# Mutating a nanobody against a Cohaesibacter phospholipid-binding protein

The target is a PBP-family phospholipid-binding protein from Cohaesibacter, possibly one domain of it.

Target sequence: MQLISPDFKNGDPLPQKSVSQGLGGEDLSPTLQWSGVPAEAKSLALTCYDPDAPTGSGFWHMIITNIPVSESGEISSATLPASAKSALNDAGTENFTGAYPPPDDPAHRYIFTLHALSLDEIEPDGMTGAYVRFNIMRNQLASASITGLFKNNG

The binder is a nanobody of 121 residues, numbered sequentially rather than by an antibody scheme.

Starting sequence: QVQLQESGGGLVQAGGSLRLSCAASGRTSSLALMGWFRQAPGTEREFVAAIIVKSDTTYYADSVKGRFTISIDKAKNTVYLQMNSLKPEDTAVYYCAAKESKWNIQRAKYWGQGTQVTVSS

The predicted pose of the binder on its target:
């Protein structure tokens, strides 16, 4: 199972469009492309997590469940499949919230992970990102990640 | 409120081209994301293309990449879908969609009435 982006390579700077509007970005996820999803998978989930955020528990930027299975595919925050559902991110919205790390911090990691699940669906309503992640991990058949870096030089 | 009106549909031969227009009226300054969907008889409505109003960032379904181009004339509040190299499987009613956030065009708040495109073989 593989996850890539036409917008950046793993370990590269996060694309500018995925930075917060408050720092001149667009609050748009990068385009993500996958291949090699296990035949047993019944649904996909996609998350964006910053473990470096100074919250005591990181920062969930995006949490999507119920993505239809395909051996390969493509997704972005503007163009989710009809079945997709989302939990509130740690900014309190169902959207992708762009990168906005504190200016004194070193670059933060923005980890996009695609999860192949043995379940048909996860209902995220009423769950925190951490609790959605807990349910994902209990049912995960495979995963793949791509990480973008961003430093606020402000 | 926002109203969307599609135009430009019609009958075209396979391999031909057609340009759809979607004129937005009303409170259009709040729109952030606009796009096109299509629905053939007996199928679910499917995503075709979308554009971010402010930045012109575009997105396409795999089935139309390289053949269709979405664009916007911000002065006229009009979104276009240029459809080239048309195939019989492109036959559908095409719907314009719009919303006030950049999140997930499937949840568009505003929809047009649709315009028929028929591609003959």
């Amino acid at each position: 199972m593989q996850l890539i982006s036409p917008d950046f390579k793993n370990g590269d700077p996060l694309p500018q469009k995925s930075v917060s509007q408050g720092l001149g970005g667009e609050d748009l996820s990068p385009t993500l492309q996958w291949s090699g999803v296990p035949a047993e998978a019944k649904s996909l989930a996609l998350t964006c997590y910053d473990p470096d955020a100074p919250t005591g528990s990181g920062f969930w930027h995006m949490i999507i469940t119920n993505i239809p299975v395909s051996e390969s595919g493509e997704i972005s925050s503007a163009t989710l499949p009809a079945s997709a559902k989302s939990a509130l991110n740690d900014a309190g919205t169902e959207n992708f919230t762009g990168a906005y790390p504190p200016p004194d911090d070193p670059a933060h990691r923005y980890i996009f992970t695609l999860h192949a699940l043995s379940l048909d669906e996860i209902e995220p309503d009423g769950m925190t990102g951490a609790y959605v992640r807990f349910n994902i991990m209990r049912n995960q058949l495979a995963s793949a990640s791509i990480t973008g870096l961003f430093k606020n030089n402000g | 409120q926002v109203q969307l009106q599609e135009s430009g549909g019609g009958l075209v031969q396979a391999g031909g081209s057609l340009r759809l227009s979607c004129a937005a009226s009303g409170r259009t300054s709040s729109l952030a994301l606009m796009g096109w969907f299509r629905q053939a008889p007996g199928t679910e409505r499917e995503f075709v293309a979308a554009i971010i109003v402010k930045s012109d960032t575009t997105y396409y379904a795999d089935s139309v990449k390289g053949r269709f181009t979405i664009s916007i004339d911000k002065a006229k509040n009009t979104v276009y879908l240029q459809m080239n190299s048309l195939k019989p499987e492109d036959t559908a009613v095409y719907y314009c969609a719009a919303k006030e956030s950049k999140w997930n065009i499937q949840r568009a708040k505003y929809w047009g009435q649709g315009t028929q495109v028929t591609v003959s073989s």

The site consists mostly of loops. It includes the target's Glu26 and Leu28, a stretch from Ser76 to Ala84, and a largely hydrophobic patch around Met62, Ile64, Leu80 and Phe96. Every structure and binding effect described here is a computed prediction, not a measurement.

Initially, the binder's CDR3 loop sets Trp103 against that patch, while its Asn104 and Ile105 form backbone hydrogen bonds with the target's Ser77–Ala78 segment. CDR2 and the framework add contacts. Each mutant is made from, and compared with, the best design so far, called the working design.

## W103Y and R107Y

What happens when two CDR3 residues, Trp103 and Arg107, both become tyrosine?

Result: The modelled interaction gets much weaker. Trp103 contacts seven target residues, whereas Arg107 only grazes the target's Ala84 and Glu94. The mutant cannot be placed reliably, so its contacts are unknown and either mutation could be responsible.

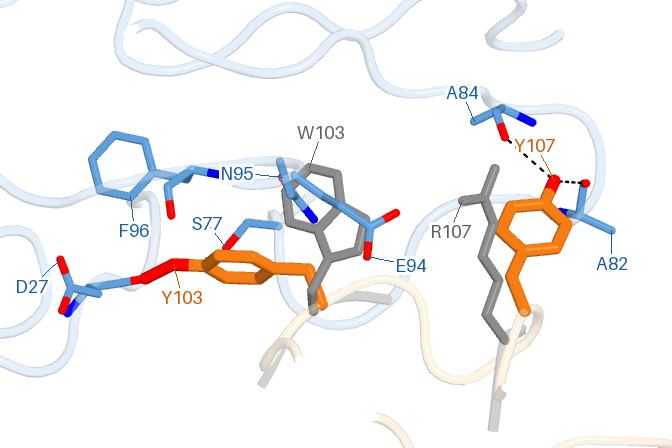
W103Y and R107Y near target Ser77, Ala84, Glu94 and Phe96, with old side chains gray, new ones orange and target residues blue. Each close-up shows one of several predicted models, with close polar atoms joined by dashes; only those that persist from model to model count as bonds in the text.

## Y59N and R107L

How does the binder fare with asparagine at 59 in CDR2 and leucine at 107?

Result: This pair greatly weakens the modelled interaction, leaving no dependable pose. The binder's Tyr59 lies against target Ser76, Ala78 and Thr79, a surface asparagine may be too small to cover. Losing the charge at 107 could also matter.

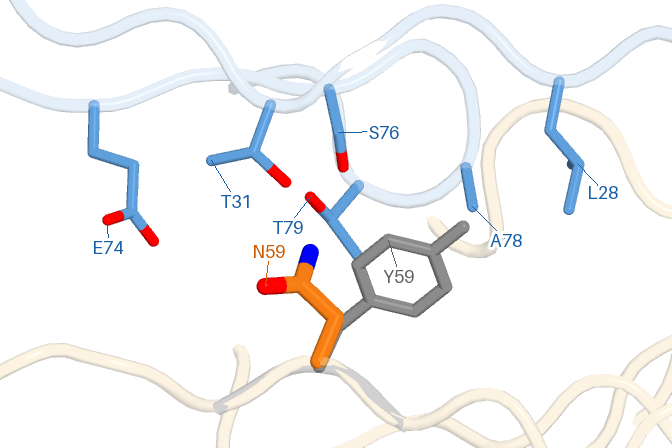
Y59N overlaid on the earlier pose, near target Ser76, Ala78 and Thr79.

## I52V and Y59D

What if CDR2 takes valine at 52 and aspartate at 59?

Result: The modelled interaction becomes far weaker, and the binder's placement is uncertain. Valine shortens a side chain that rests on target Leu28, while aspartate replaces the Tyr59 ring with a charge that is costly to bury. Both plausibly reduce packing.

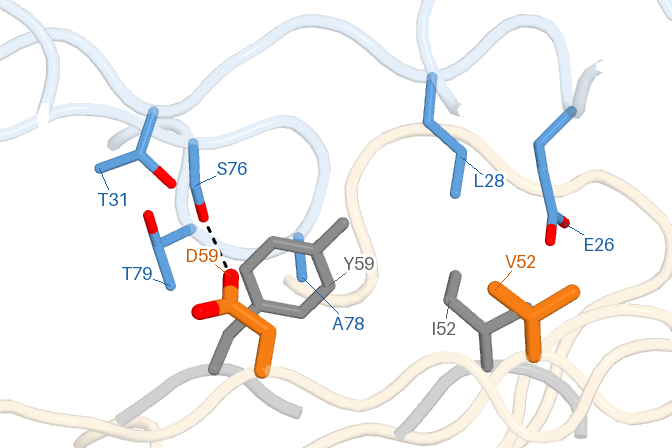
I52V and Y59D near target Leu28, Ser76, Ala78 and Thr79.

## T57S and K102L

What follows from serine at 57 in CDR2 and leucine at 102 in CDR3?

Result: A much weaker modelled interaction follows, without a trustworthy pose. The binder's Thr57 hardly reaches target Glu26, but its Lys102 hydrogen-bonds to that residue's backbone and leans on target Leu28. The lysine seems the greater loss, though it is not changed alone.

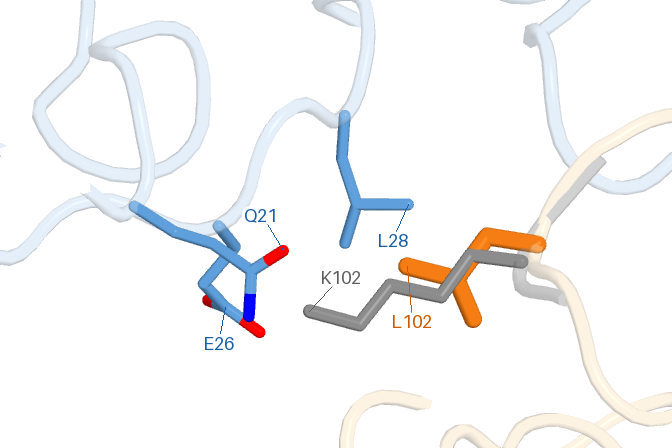
K102L overlaid on the earlier pose, near target Gln21, Glu26 and Leu28.

## T57Y and Q106N

What about a tyrosine at 57 together with a shorter amide at 106 in CDR3?

Result: The modelled interaction gets stronger. Tyr57 packs against target Lys17 and Leu28, which threonine does not. Asn106 keeps glutamine's contact with target Ala82 and trades packing on Pro81 for a hydrogen bond to the Leu80 backbone.

Elsewhere, the binder's Lys102 gains a salt bridge to target Glu26, its Ser55 switches from hydrogen bonding to packing on that glutamate, and its Arg107 bonds to the target's Ala84 backbone. The credit cannot be divided, and both mutations enter the working design.

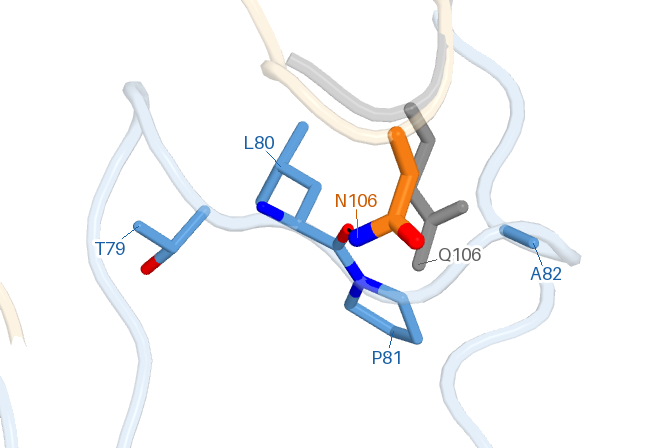
Q106N beside target Thr79, Leu80, Pro81 and Ala82.

## S101T and R107F

How does CDR3 respond to threonine at 101 and phenylalanine at 107?

Result: The modelled interaction weakens sharply. Arg107 now hydrogen-bonds to the target backbone at Ala82 and Ala84, which phenylalanine merely brushes. Thr101 adds only a faint contact with target Asn95, and the binder's Ile105 stops packing on target Thr79. These losses may explain the drop.

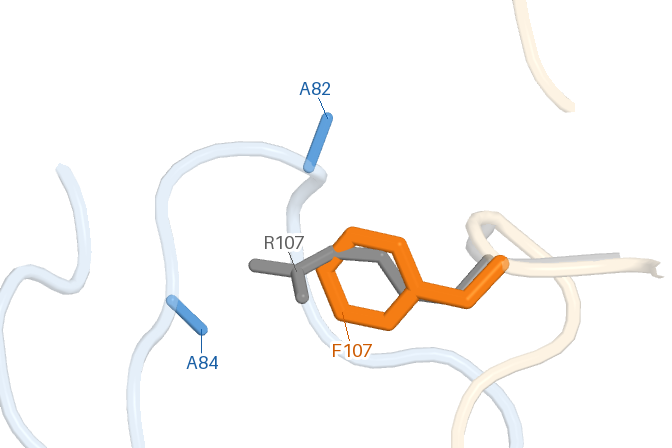
R107F beside target Ala82 and Ala84.

## Y57R and Y59K

What if both CDR2 tyrosines become positively charged residues?

Result: The modelled interaction is far weaker, and no reliable pose emerges. Tyr57 covers target Lys17 and Leu28, and Tyr59 covers target Ser76, Ala78 and Thr79. Flexible, charged chains are probably poor substitutes for these flat rings.

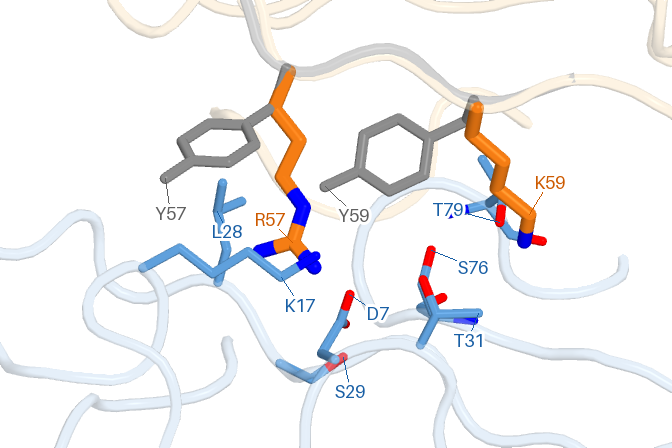
Y57R and Y59K overlaid on the earlier pose, near target Lys17, Leu28, Ser76 and Thr79.

## K54S

Does replacing Lys54 in CDR2 with serine make a difference?

Result: The modelled interaction stays about the same. Lysine has no consistent target contact, while serine hydrogen-bonds to target Glu26. Such a bond may only replace one with water, giving little net gain. The working design keeps Lys54.

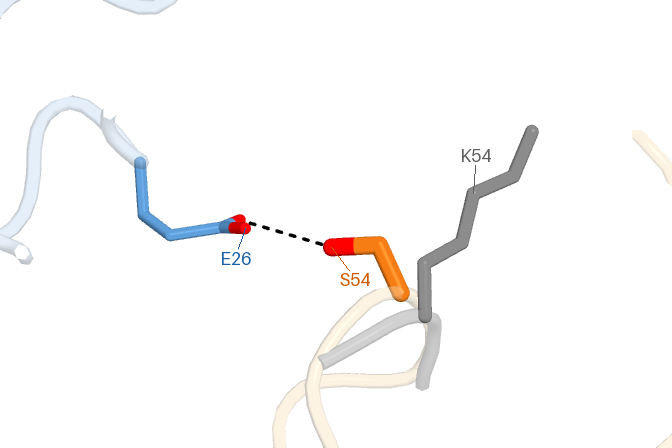
K54S beside target Glu26.

## A32G and Y57R

What comes of glycine at 32 in CDR1 combined with arginine at 57?

Result: Together they make the modelled interaction much weaker. Arg57 forms a salt bridge with target Glu26, but loses tyrosine's packing on Leu28 and sits near the like-charged Lys17. The binder's Lys102 also loses its own bridge to Glu26, suggesting competition. Position 32 has no steady contact either way, although glycine could loosen its loop.

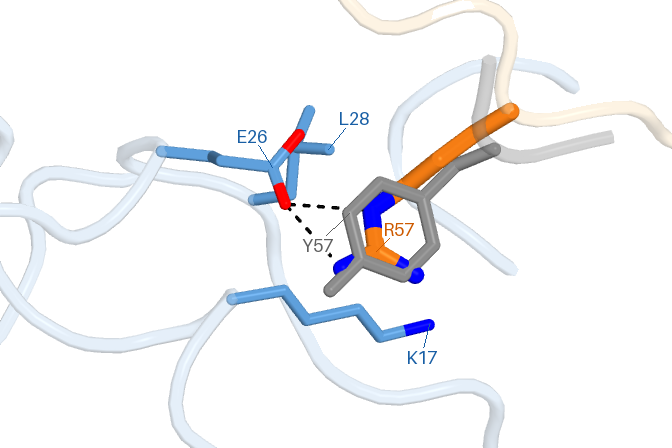
Y57R among target Lys17, Glu26 and Leu28.

## Y57W

How does a larger aromatic ring do at 57?

Result: The strength of the modelled interaction is essentially unchanged. Tryptophan lies against target Lys17 and Leu28 just as tyrosine does, and the binder's Ser55 returns to hydrogen bonding with target Glu26. Either ring appears to serve, and Tyr57 stays.

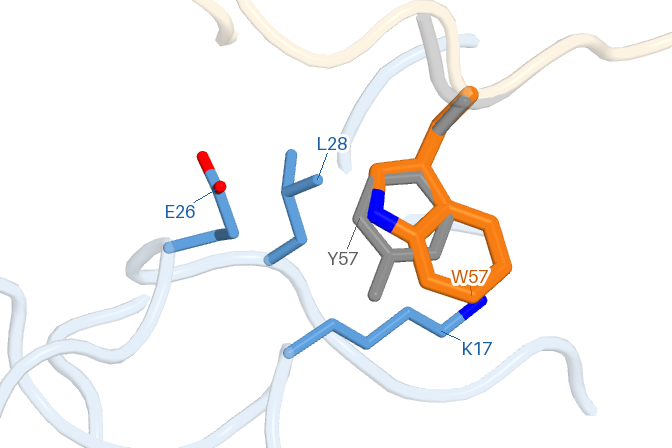
Y57W among target Lys17, Glu26 and Leu28.

## K54S and R107K

What happens when serine at 54 is paired with lysine at 107?

Result: The pair strengthens the modelled interaction, and both mutations are carried forward. Ser54 again bonds to target Glu26, while Lys107 gives up arginine's backbone hydrogen bonds and only skims target Ala84. Since K54S alone is neutral, the gain probably comes from R107K or the combination. The contacts do not explain it.

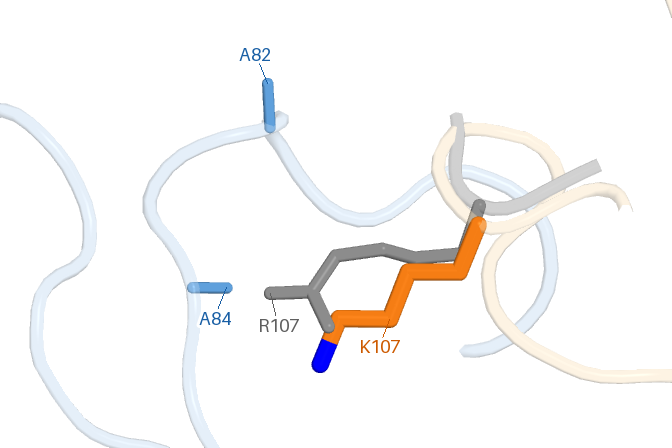
R107K beside target Ala82 and Ala84.

## W103F

What does phenylalanine do in place of Trp103?

Result: The modelled interaction grows stronger. In the working design, the tryptophan by now packs only on target Asn95. Phenylalanine reaches target Met62, Ile64, Ser77, Leu80, Ser86, Glu94, Asn95 and Phe96, so the smaller, wholly nonpolar ring seems to fit this patch better. Phe103 joins the working design.

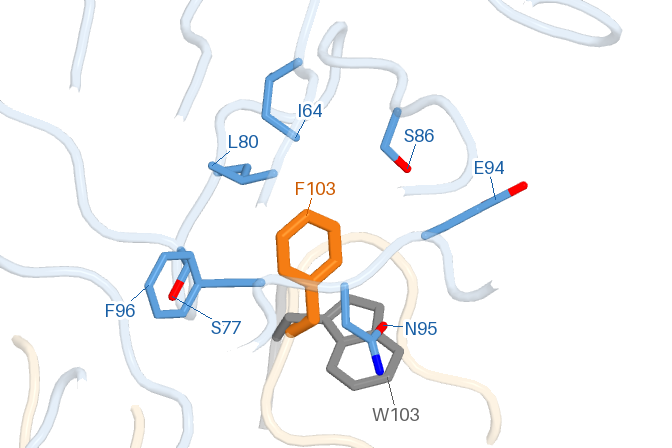
W103F among target Ile64, Leu80, Asn95 and Phe96.

## K102A and N106Q

What if Lys102 is trimmed to alanine and position 106 reverts to glutamine?

Result: The modelled interaction gets far weaker. Alanine loses lysine's salt bridge and backbone hydrogen bond to target Glu26 and scarcely reaches Leu28. Gln106 still touches target Ala82 but lacks the bond to the Leu80 backbone. Both losses may contribute.

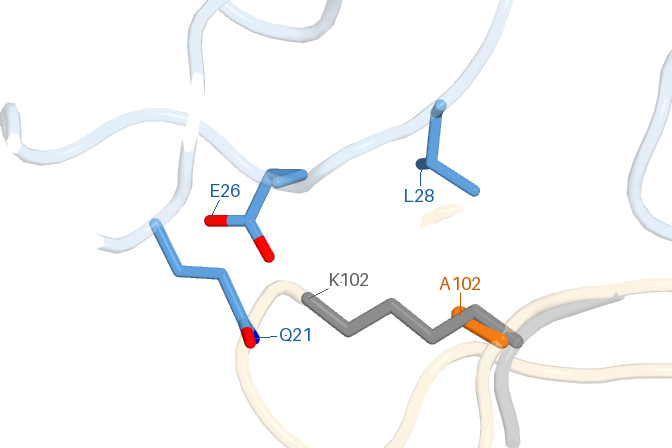
K102A near target Gln21, Glu26 and Leu28.

## I52F and S101V

How do phenylalanine at 52 and valine at 101 compare with the working design?

Result: They give a much weaker modelled interaction, with no settled placement. The binder's Ile52 already fits against target Leu28, so a ring might crowd it. Its Ser101 lightly touches target Asn95, and a branched residue there could disturb CDR3.

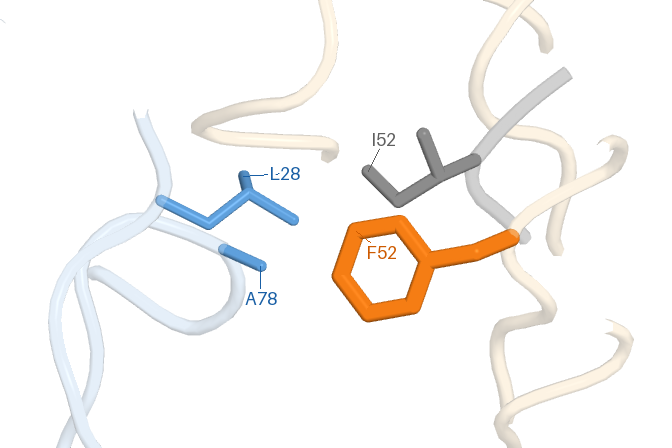
I52F near target Leu28 and Ala78.

## F103Y

What is the effect of adding a hydroxyl to the ring at 103?

Result: It makes the modelled interaction weaker. Tyrosine hydrogen-bonds to the target backbone at Asp27 and Phe96, but of phenylalanine's eight packing partners it keeps only Asn95. The new bonds apparently do not repay the lost packing.

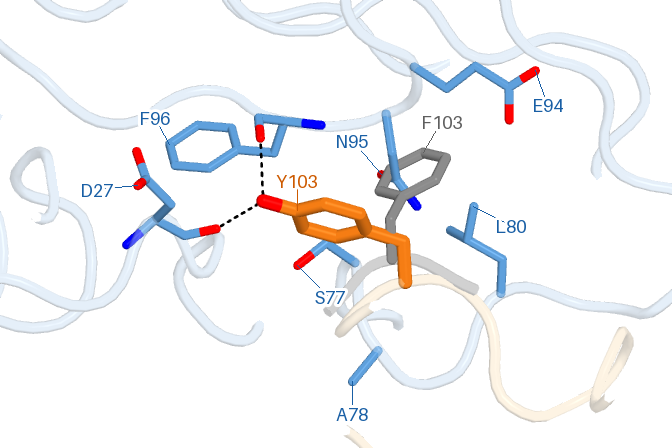
F103Y among target Asp27, Leu80, Asn95 and Phe96.

## Y59D and K102L

What happens with aspartate at 59 and leucine at 102 in one mutant?

Result: The modelled interaction weakens greatly, and the pose becomes unreliable. The binder loses the ring that covers target Ser76, Ala78 and Thr79, along with the charge that pairs with target Glu26. Either loss could account for the outcome.

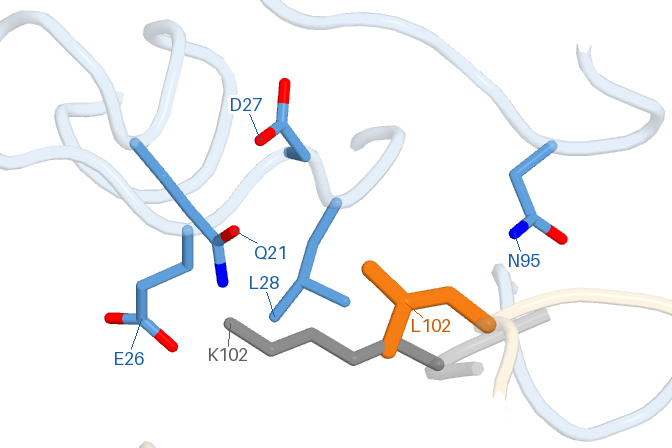
K102L near target Glu26, Asp27 and Leu28.

## S55N and S101E

What if the serines at 55 and 101 become asparagine and glutamate?

Result: The modelled interaction comes out weaker. Asn55 keeps serine's packing on target Glu26 and adds a hydrogen bond, while Glu101, like serine, only grazes target Asn95. These contacts offer no explanation, though an unpaired negative charge may carry a cost.

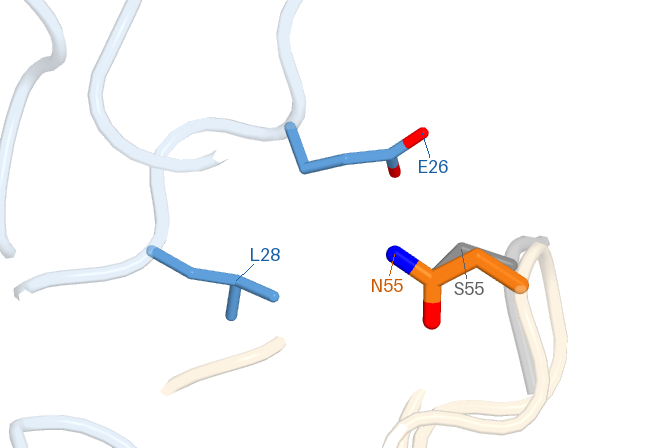
S55N beside target Glu26 and Leu28.

## I52P and F103I

How does the binder take to proline at 52 and isoleucine at 103?

Result: Its modelled interaction is much weaker. Ile103 retains only target Ser77, Leu80 and Asn95 from the ring's partners. Pro52 still meets target Leu28 but may distort CDR2, since the binder's Ser54 and Ser55 lose their bond and packing with target Glu26. New hydrogen bonds to the target backbone at Pro81 and Ala84 do not compensate.

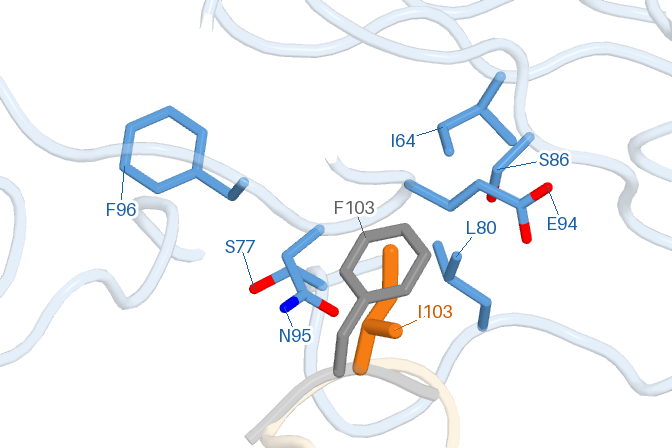
F103I among target Ile64, Ser77, Leu80 and Asn95.

## The final design

The best design carries K54S, T57Y, W103F, Q106N and R107K. Its modelled interaction is far stronger than that of the starting nanobody, and its interface is predicted with confidence.

Final sequence: QVQLQESGGGLVQAGGSLRLSCAASGRTSSLALMGWFRQAPGTEREFVAAIIVSSDYTYYADSVKGRFTISIDKAKNTVYLQMNSLKPEDTAVYYCAAKESKFNINKAKYWGQGTQVTVSS

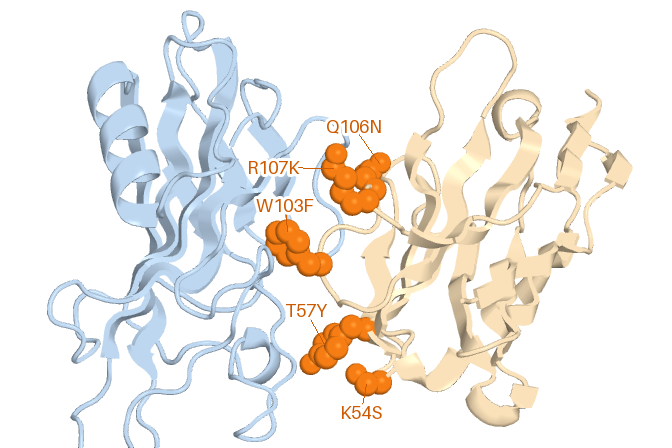
The final complex, with the target pale blue, the binder pale orange and side chains that differ from the start as orange spheres.

## What this target wants from a binder

The predictions favor phenylalanine at binder position 103, against the target's Met62, Ile64, Leu80 and Phe96. This is the clearest lesson, because single mutations place it above both tryptophan and tyrosine.

They also favor tyrosine or tryptophan at 57, tyrosine at 59, isoleucine at 52, lysine at 102 to pair with target Glu26, and asparagine at 106 to bond with the target's Leu80 backbone. Serine at 101 is preferred, as is lysine at 107 alongside serine at 54. These preferences rest mostly on paired mutations and are less certain. The binder's Asn104 and Ile105 supply backbone pairing and its Lys65 bridges to target Glu74, but none of the three is tested.

The predictions argue against small polar or charged replacements for the CDR2 tyrosines, nonpolar residues at 102, uncharged residues at 107 and larger ones at 101. An added hydrogen bond is no assurance of stronger predicted binding, especially when it comes at the expense of packing.